The target is a bacterial Transport and Golgi organisation 2 protein.

Target sequence: MCSVILLRQPDATWPLRLAANRDEMAGRPSQPPGRHWPDRPNVVAGLDELAGGSWLGLNDEGLVAVVLNREGTLGPETGKRSRGELVLDALDHADAADAARALAALDTRAYRPFNLLVADNTNAYLVRHRGDSPRHRPEVTEVPPGTHMLTARDLDDPRDPRIALYHPLFDHNTPPDGETPEWGQWPTLLGSRIWEGEKGERGAMDFRLPMGFGTVSSALIALPHRDRPDLTPSWLFAPGRPFETPFAPVDLG

Starting minibinder: MAESVIFEFEGVEYEIIVEYDEDENELTIYEFDGDGAYPVDMTGDIEAELDEDDAKIHITYEDEDGEEEDIVNFPDLDDAEEVFEIIEDALDR

Structure prediction before any mutation:
């Protein structure tokens, strides 16, 4: 996963909204969000067929997990596990606080650097492996209310040209709150091909480089307030570039 | 320019792509396949050093946060040497 937008509004009808674009090589084999793991019947997630894990998932308890690669180190290393397994490990928990507590005990030497976001309708946590921890444990911080962006760096880092350009745009266009999870301008922003700054086209929300690296799918997830048991989570998925690919509901049942 | 090196590690094919934009003096390195990775971008006074003992390339450059270092790991020295030569050729232009 290459970009995530998180909105936390604890008193809203939809206290958690998450949008995400996956950037990848266009030919990398994957399956859309579904129940792909028989030993985890409560999990809905995308399947990375090459690595066997996921980049984004939701469980039946209302927990969302998403993993992003961090910058700074390339190439294979002996003894490293796939970061995609961390999404599944997080989704073995009932809520964000329990998932974050368990993940705080990870041995970071087993993984290449990552950002792992876990969120429910009450709390959100960022679990970071920056590669510089002398204790070999991730750093865990709570994500406060408001609009946040996450990529290959720290939360809301304005040195990322995508965050610098788009964080204010998402923040000024928060989705309307209501009985259905309307998204306002967020789907249009997810498909924006406008970029500024030193990374060129990779500074856009939706890009494709000539060699095939670029945005391959998009997601919109809304979790309802705990006082609204009549409402269910919503997951909209675009199985391609959100600029040209419509979002459709994911079957959560 | 863009050049690639393909190698295998533990049954998985990896591709390292080195791009250099002479007009912007920007070196970009991509890793495809495997677990995936975020591309690395470098500019300014870029220096590459081959670690022959560990089959790694250490690339240093200076930005507003001070001196930064990025590392590219390889399963063997021959792959590291091939990518290192590509980087050195790009930077000498």
């Amino acid at each position: 996963m290459c970009s995530v937008i998180l909105l936390r509004q604890p008193d809203a009808t939809w206290p958690l909204r998450l949008a995400a674009n996956r950037d990848e090589m266009a030919g990398r084999p994957s399956q859309p969000p579904g129940r792909h793991w028989p030993d985890r019947p409560n999990v809905v997630a995308g399947l990375d067929e090459l690595a066997g894990g996921s980049w984004l998932g939701l469980n039946d308890e209302g927990l969302v997990a998403v993993v992003l690669n961090r910058e700074g180190t390339l190439g294979p290393e002996t003894g490293k596990r796939s970061r995609g397994e961390l999404v599944l490990d997080a989704l073995d928990h009932a809520d964000a606080a329990d998932a974050a507590r368990a993940l705080a005990a990870l041995d970071t030497r087993a993984y290449r650097p990552f950002n792992l976001l876990v969120a429910d309708n009450t709390n959100a946590y960022l679990v970071r492996h920056r590669g510089d921890s002398p204790r070999h444990r991730p750093e865990v911080t709570e994500v406060p209310p408001g609009t946040h962006m996450l990529t290959a760096r720290d939360l809301d880092d304005p040195r990322d040209p995508r965050i610098a350009l788009y964080h204010p745009l998402f923040d000024h266009n928060t989705p309307p709150d209501g009985e259905t999870p309307e998204w306002g301008q967020w789907p249009t922003l997810l498909g924006s091909r406008i970029w500024e700054g030193e990374k060129g086209e990779r500074g856009a929300m939706d890009f494709r480089l000539p060699m095939g690296f670029g945005t391959v799918s998009s997601a919109l997830i809304a979790l309802p307030h705990r006082d609204r048991p009549d409402l269910t989570p919503s997951w909209l998925f675009a199985p391609g570039r959100p600029f040209e690919t419509p979002f459709a509901p994911v079957d959560l049942g | 320019m863009a050049e690639s090196v393909i190698f295998e590690f533990e049954g998985v094919e990896y591709e390292i792509i080195v791009e250099y934009d002479e007009d912007e003096n920007e070196l970009t390195i991509y890793e495809f396949d495997g677990d995936g990775a975020y591309p690395v971008d470098m500019t300014g006074d870029i220096e590459a050093e081959l670690d022959e003992d560990d089959a790694k390339i250490h690339i240093t450059y200076e930005d507003e946060d001070g001196e930064e270092e990025d590392i590219v790991n390889f399963p063997d020295l021959d792959d590291a040497e091939e990518v290192f030569e590509i980087i050195e050729d790009a930077l000498d232009r």

Every structure and binding effect described here was computed, not measured.

The first variant made the edit F7Y in the binder's first strand, where Phe7 packed against the target's Pro76. The predicted effect on binding was detrimental. Tyr7 still rested on Pro76, and its hydroxyl found no target partner. That polar group may have been costly to accommodate, though the contacts did not explain the drop.

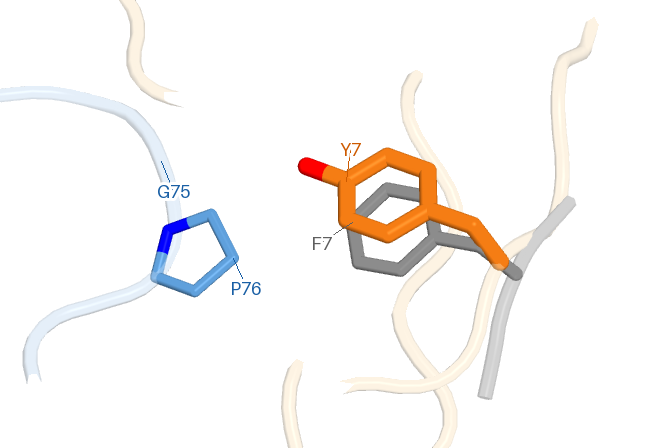
F7Y near the target's Gly75 and Pro76, with the old side chain gray, the new one orange and target residues blue. Each close-up shows one of several predicted models, with close polar atoms joined by dashes; only those that persist from model to model count as bonds in the text.

The next variant combined E31K and F32W in the third strand. Glu31 formed a salt bridge with the target's Arg112 and a hydrogen bond to its Gly75 backbone, while Phe32 lay against its Met25, Met211 and Phe213. Carrying both edits, the binder was predicted to attach far less firmly, and it could no longer be placed reliably on the target. Lysine might have repelled Arg112, or tryptophan might have been too bulky, but the pair could not separate those possibilities.

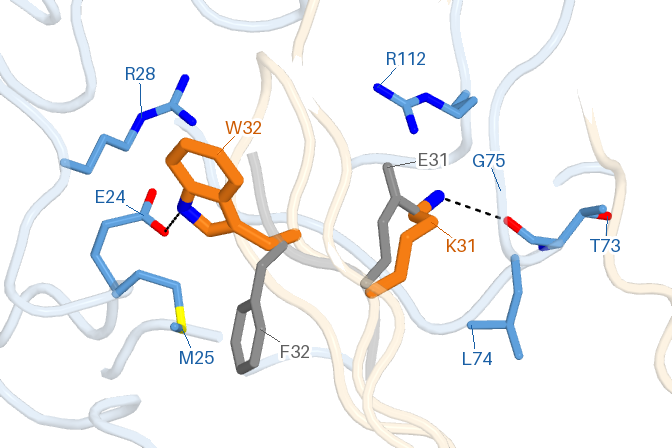
E31K and F32W with the target's Glu24, Met25, Arg28, Thr73, Leu74, Gly75 and Arg112.

E31Y changed only the glutamate that reached Arg112 and Gly75. This aromatic substitution greatly weakened predicted binding. Tyr31 kept a hydrogen bond to the Gly75 backbone and packed along the target's Leu74, Gly75 and Pro76, but the salt bridge was gone, and the binder's Phe32 lost touch with Met211. Extra packing apparently could not replace the charge pair.

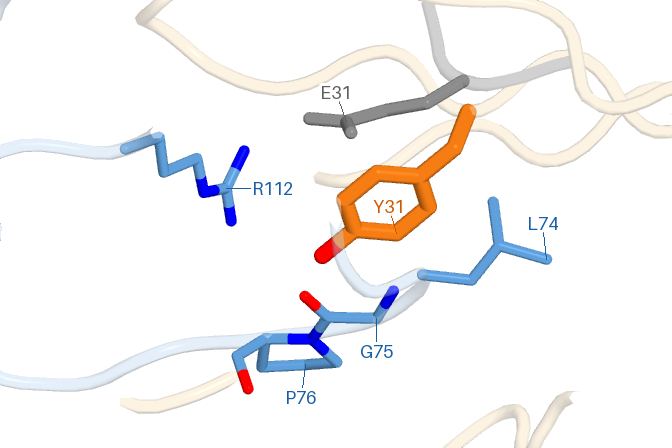
E31Y with the target's Leu74, Gly75, Pro76 and Arg112.

E31L put an aliphatic side chain in place of the same partner of Arg112 and Gly75. Predicted binding went down sharply. Leu31 touched Leu74 and Gly75 but made neither of glutamate's polar interactions, and the binder's Ile29 and Ile71 lost their contacts with Leu74. Every replacement tried at position 31 removed the negative charge, which suggested that this charge mattered.

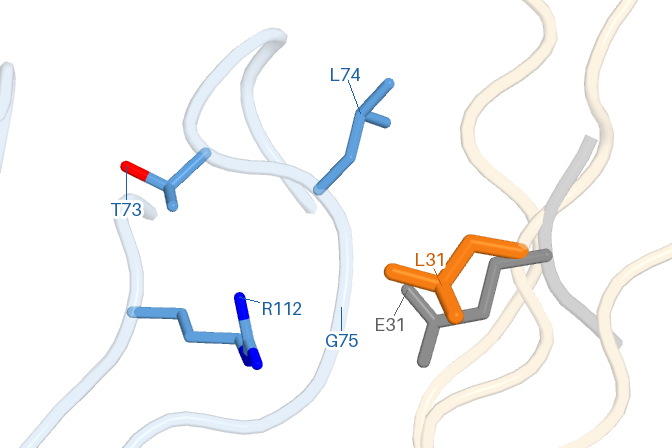
E31L with the target's Thr73, Leu74, Gly75 and Arg112.

P39E fell in the fourth strand, where Pro39 packed against the target's Phe213. Its modelled effect on binding was favorable, and this became the best design so far. Glu39 traded that contact for a salt bridge with the target's Arg202, and the binder's Tyr30 also began to hydrogen-bond to and pack against that arginine. The charge pairing probably helped, as might removing proline, which lacks a backbone NH and often fits strands poorly.

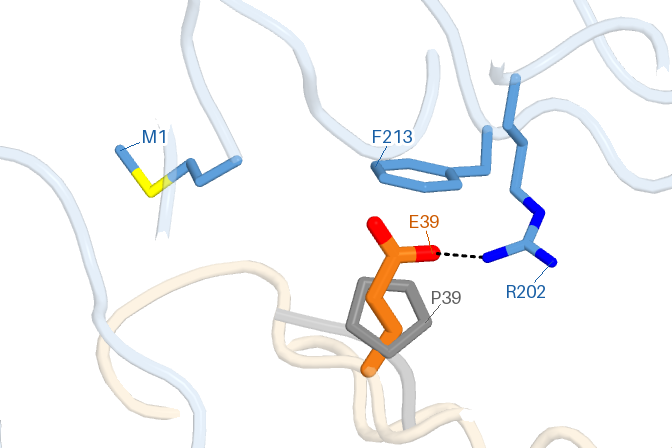
P39E with the target's Met1, Arg202 and Phe213.

On that background, I71V shortened a seventh-strand residue that packed against the target's Thr73 and shared a backbone hydrogen bond with its Leu74. With valine, the binder was expected to attach about as firmly, so the edit was not kept. Both contacts survived, suggesting that isoleucine's extra carbon contributed little.

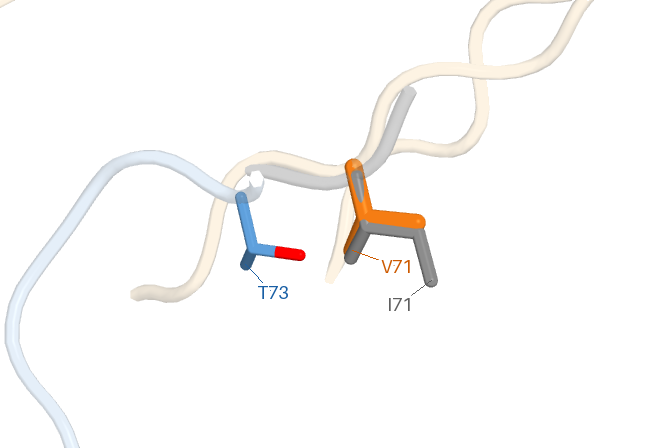
I71V beside the target's Thr73.

Y38D and A55L came together. Tyr38, in the fourth strand, packed against the target's Asn69, Leu74, Arg83 and Arg112 and hydrogen-bonded to Arg83. Ala55, in the sixth strand, had no lasting contact with the target. The pair strengthened predicted binding, and both edits joined P39E in the best design so far. Asp38 formed salt bridges with Arg83 and Arg112, and the binder's Asp33 also paired with Arg112, while Leu55 stayed out of the interface. An acid between arginines made chemical sense, but leucine could have helped the binder's own fold, so neither edit could be credited alone.

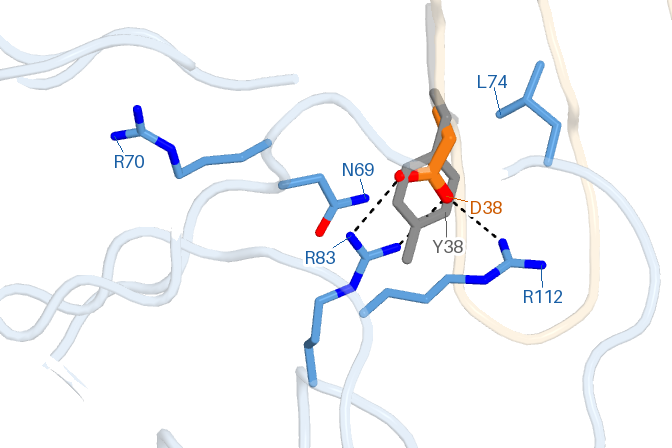
Y38D with the target's Asn69, Arg70, Leu74, Arg83 and Arg112.

D33S changed the loop after the third strand, where Asp33 had that salt bridge to Arg112 and a backbone hydrogen bond to the target's Arg28. Predicted binding went up, and Ser33 was carried into the best design so far. The backbone bond remained, the salt bridge disappeared, and the binder's Val40 gained packing against the target's Glu71. Since Glu31 and Asp38 already engaged Arg112, a neutral residue may have eased repulsion among the binder's clustered acids. A salt bridge is not necessarily a net gain.

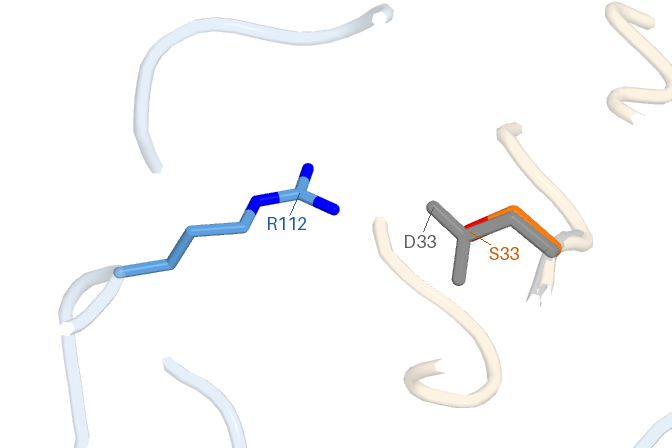
D33S near the target's Arg112.

Y14H altered the second strand, where Tyr14 lay against the target's Gly75 and Pro76. The computed effect on binding was unfavorable, and tyrosine stayed. His14 touched only Pro76, the binder's Asn73 lost its hydrogen bond to the Pro76 backbone, and Val40 lost its contact with Glu71. The smaller, more polar ring probably covered this target loop less well.

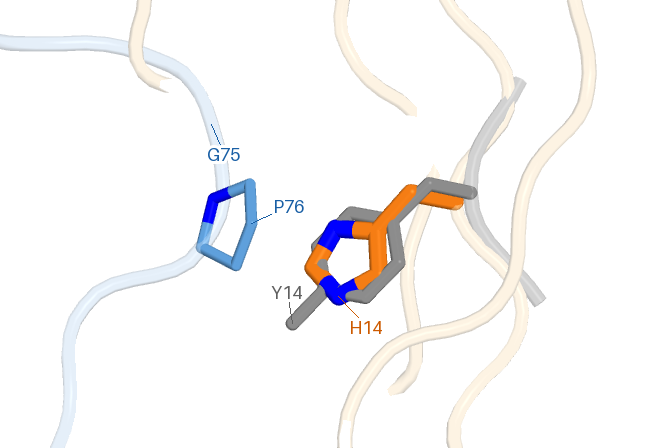
Y14H with the target's Gly75 and Pro76.

Also in the second strand, I17L replaced an isoleucine that packed against the target's Met211. Carrying it, the binder was predicted to hold on with roughly equal firmness, and the edit was set aside. Leu17 made the same contact, so the flexible methionine seemed to accept either branching pattern.

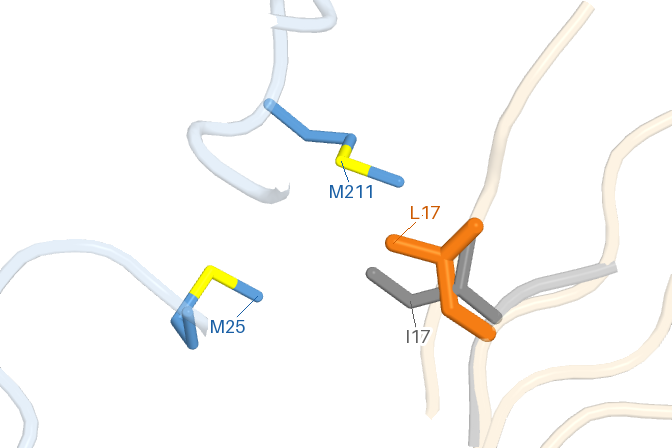
I17L with the target's Met25 and Met211.

E24S shortened the binder's Glu24, a loop residue resting against the target's Glu198. The substitution left predicted binding about as it was and was not adopted. Ser24 only grazed Glu198. The original contact may have been worth little, or its loss may have been offset by removing an acid from beside another acid.

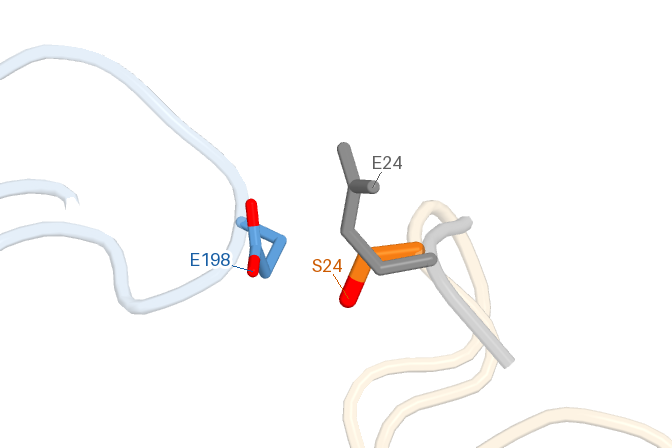
E24S near the target's Glu198.

I29L swapped a third-strand isoleucine that packed against the target's Leu74. Modelled binding essentially stayed put, so Ile29 was retained. Leucine also reached Leu74, presumably supplying much the same hydrophobic surface.

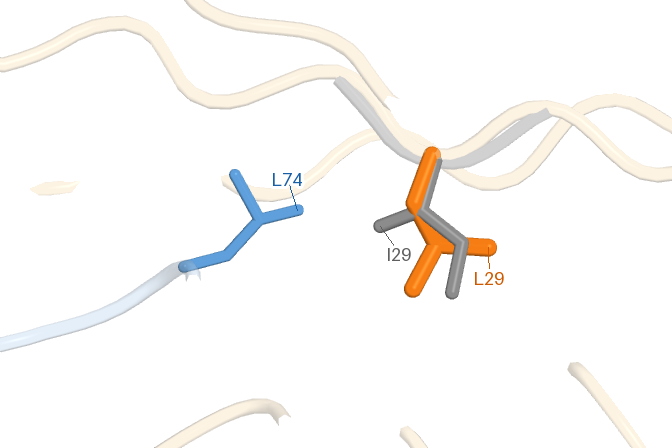
I29L beside the target's Leu74.

Y14F removed the hydroxyl from the tyrosine covering Gly75 and Pro76. Its predicted effect on binding was neutral, and it was not carried forward. Phe14 preserved the packing on both residues. Taken with the histidine result, this suggested that the six-membered ring mattered and the hydroxyl was dispensable.

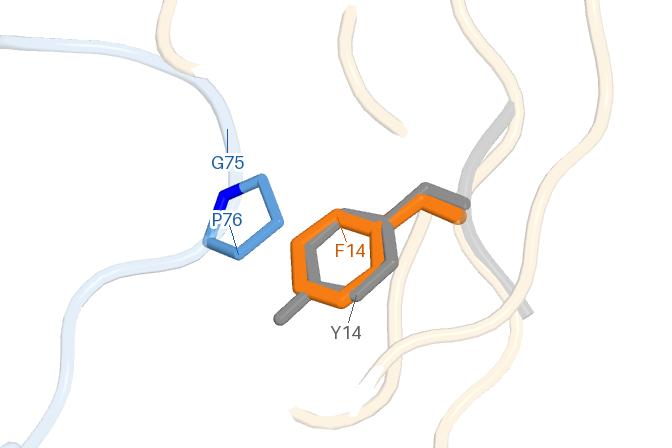
Y14F with the target's Gly75 and Pro76.

E15F changed the neighboring second-strand residue, a glutamate that only brushed the target's Met25. With phenylalanine there, the binder was expected to attach about as firmly, and Glu15 stayed. The new ring did pack against Met25, normally a good pairing, and the contacts did not reveal why it brought no gain.

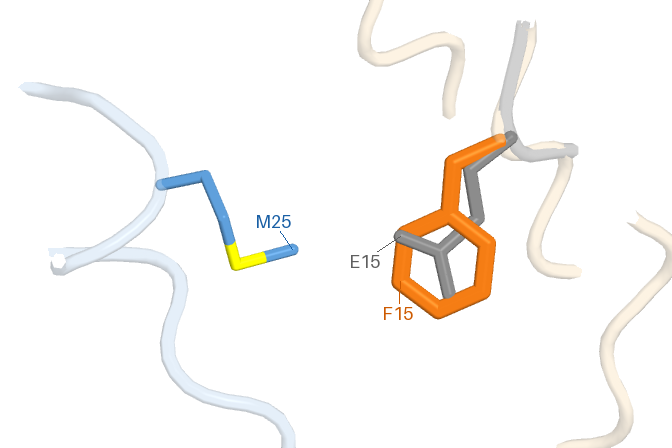
E15F beside the target's Met25.

I71R revisited the isoleucine that packed on Thr73 and bonded through its backbone to Leu74. This charged substitution left computed binding largely unchanged and was not kept. Arg71 lost the Thr73 packing but preserved the backbone bond, while the binder's Glu64 came into contact with the target's Arg159. As with valine, the position appeared to contribute mainly through its backbone.

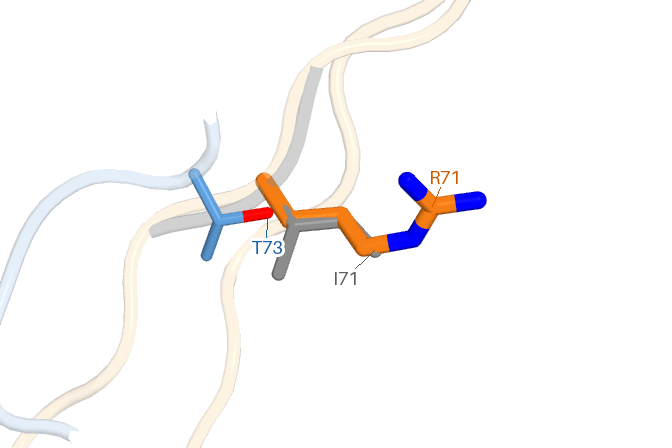
I71R near the target's Thr73.

The best design overall carried D33S, Y38D, P39E and A55L. It was predicted to bind far better than the starting design, with a confidently modelled interface.

Final sequence: MAESVIFEFEGVEYEIIVEYDEDENELTIYEFSGDGADEVDMTGDIEAELDEDDLKIHITYEDEDGEEEDIVNFPDLDDAEEVFEIIEDALDR

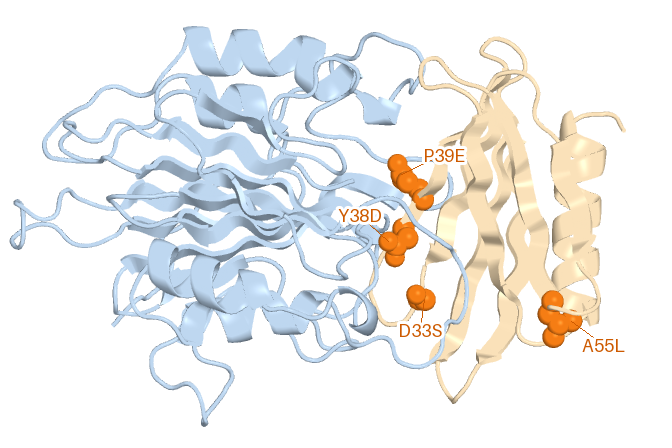
The final complex, with the target pale blue, the binder pale orange and side chains that differ from the start as orange spheres.

The predictions favor a binder that meets this target's arginines with well-placed acids. Glu31 at Arg112 was the clearest requirement, and Glu39 at Arg202 was favored over proline. Asp38 suited Arg83 and Arg112, though it was only tested alongside Leu55. The binder's Asp35 and Asp41 added salt bridges to Arg83 and to Lys199 and Arg202, respectively, but were never varied. At position 33, neutral serine was preferred to another acid.

The rest of the modelled interface relied on nonpolar packing and backbone bonds. At the target's Gly75 and Pro76, the predictions favor phenylalanine at binder position 7 and tyrosine or phenylalanine at 14. Isoleucine or leucine served at 17 and 29, and position 71 tolerated different side chains while its backbone paired with Leu74. Tyr30 and Phe32 covered the target's Met211 and Phe213, although neither was tested alone. The predictions argue against losing the acid at 31, crowding more acids around Arg112, or putting more polar rings against Pro76.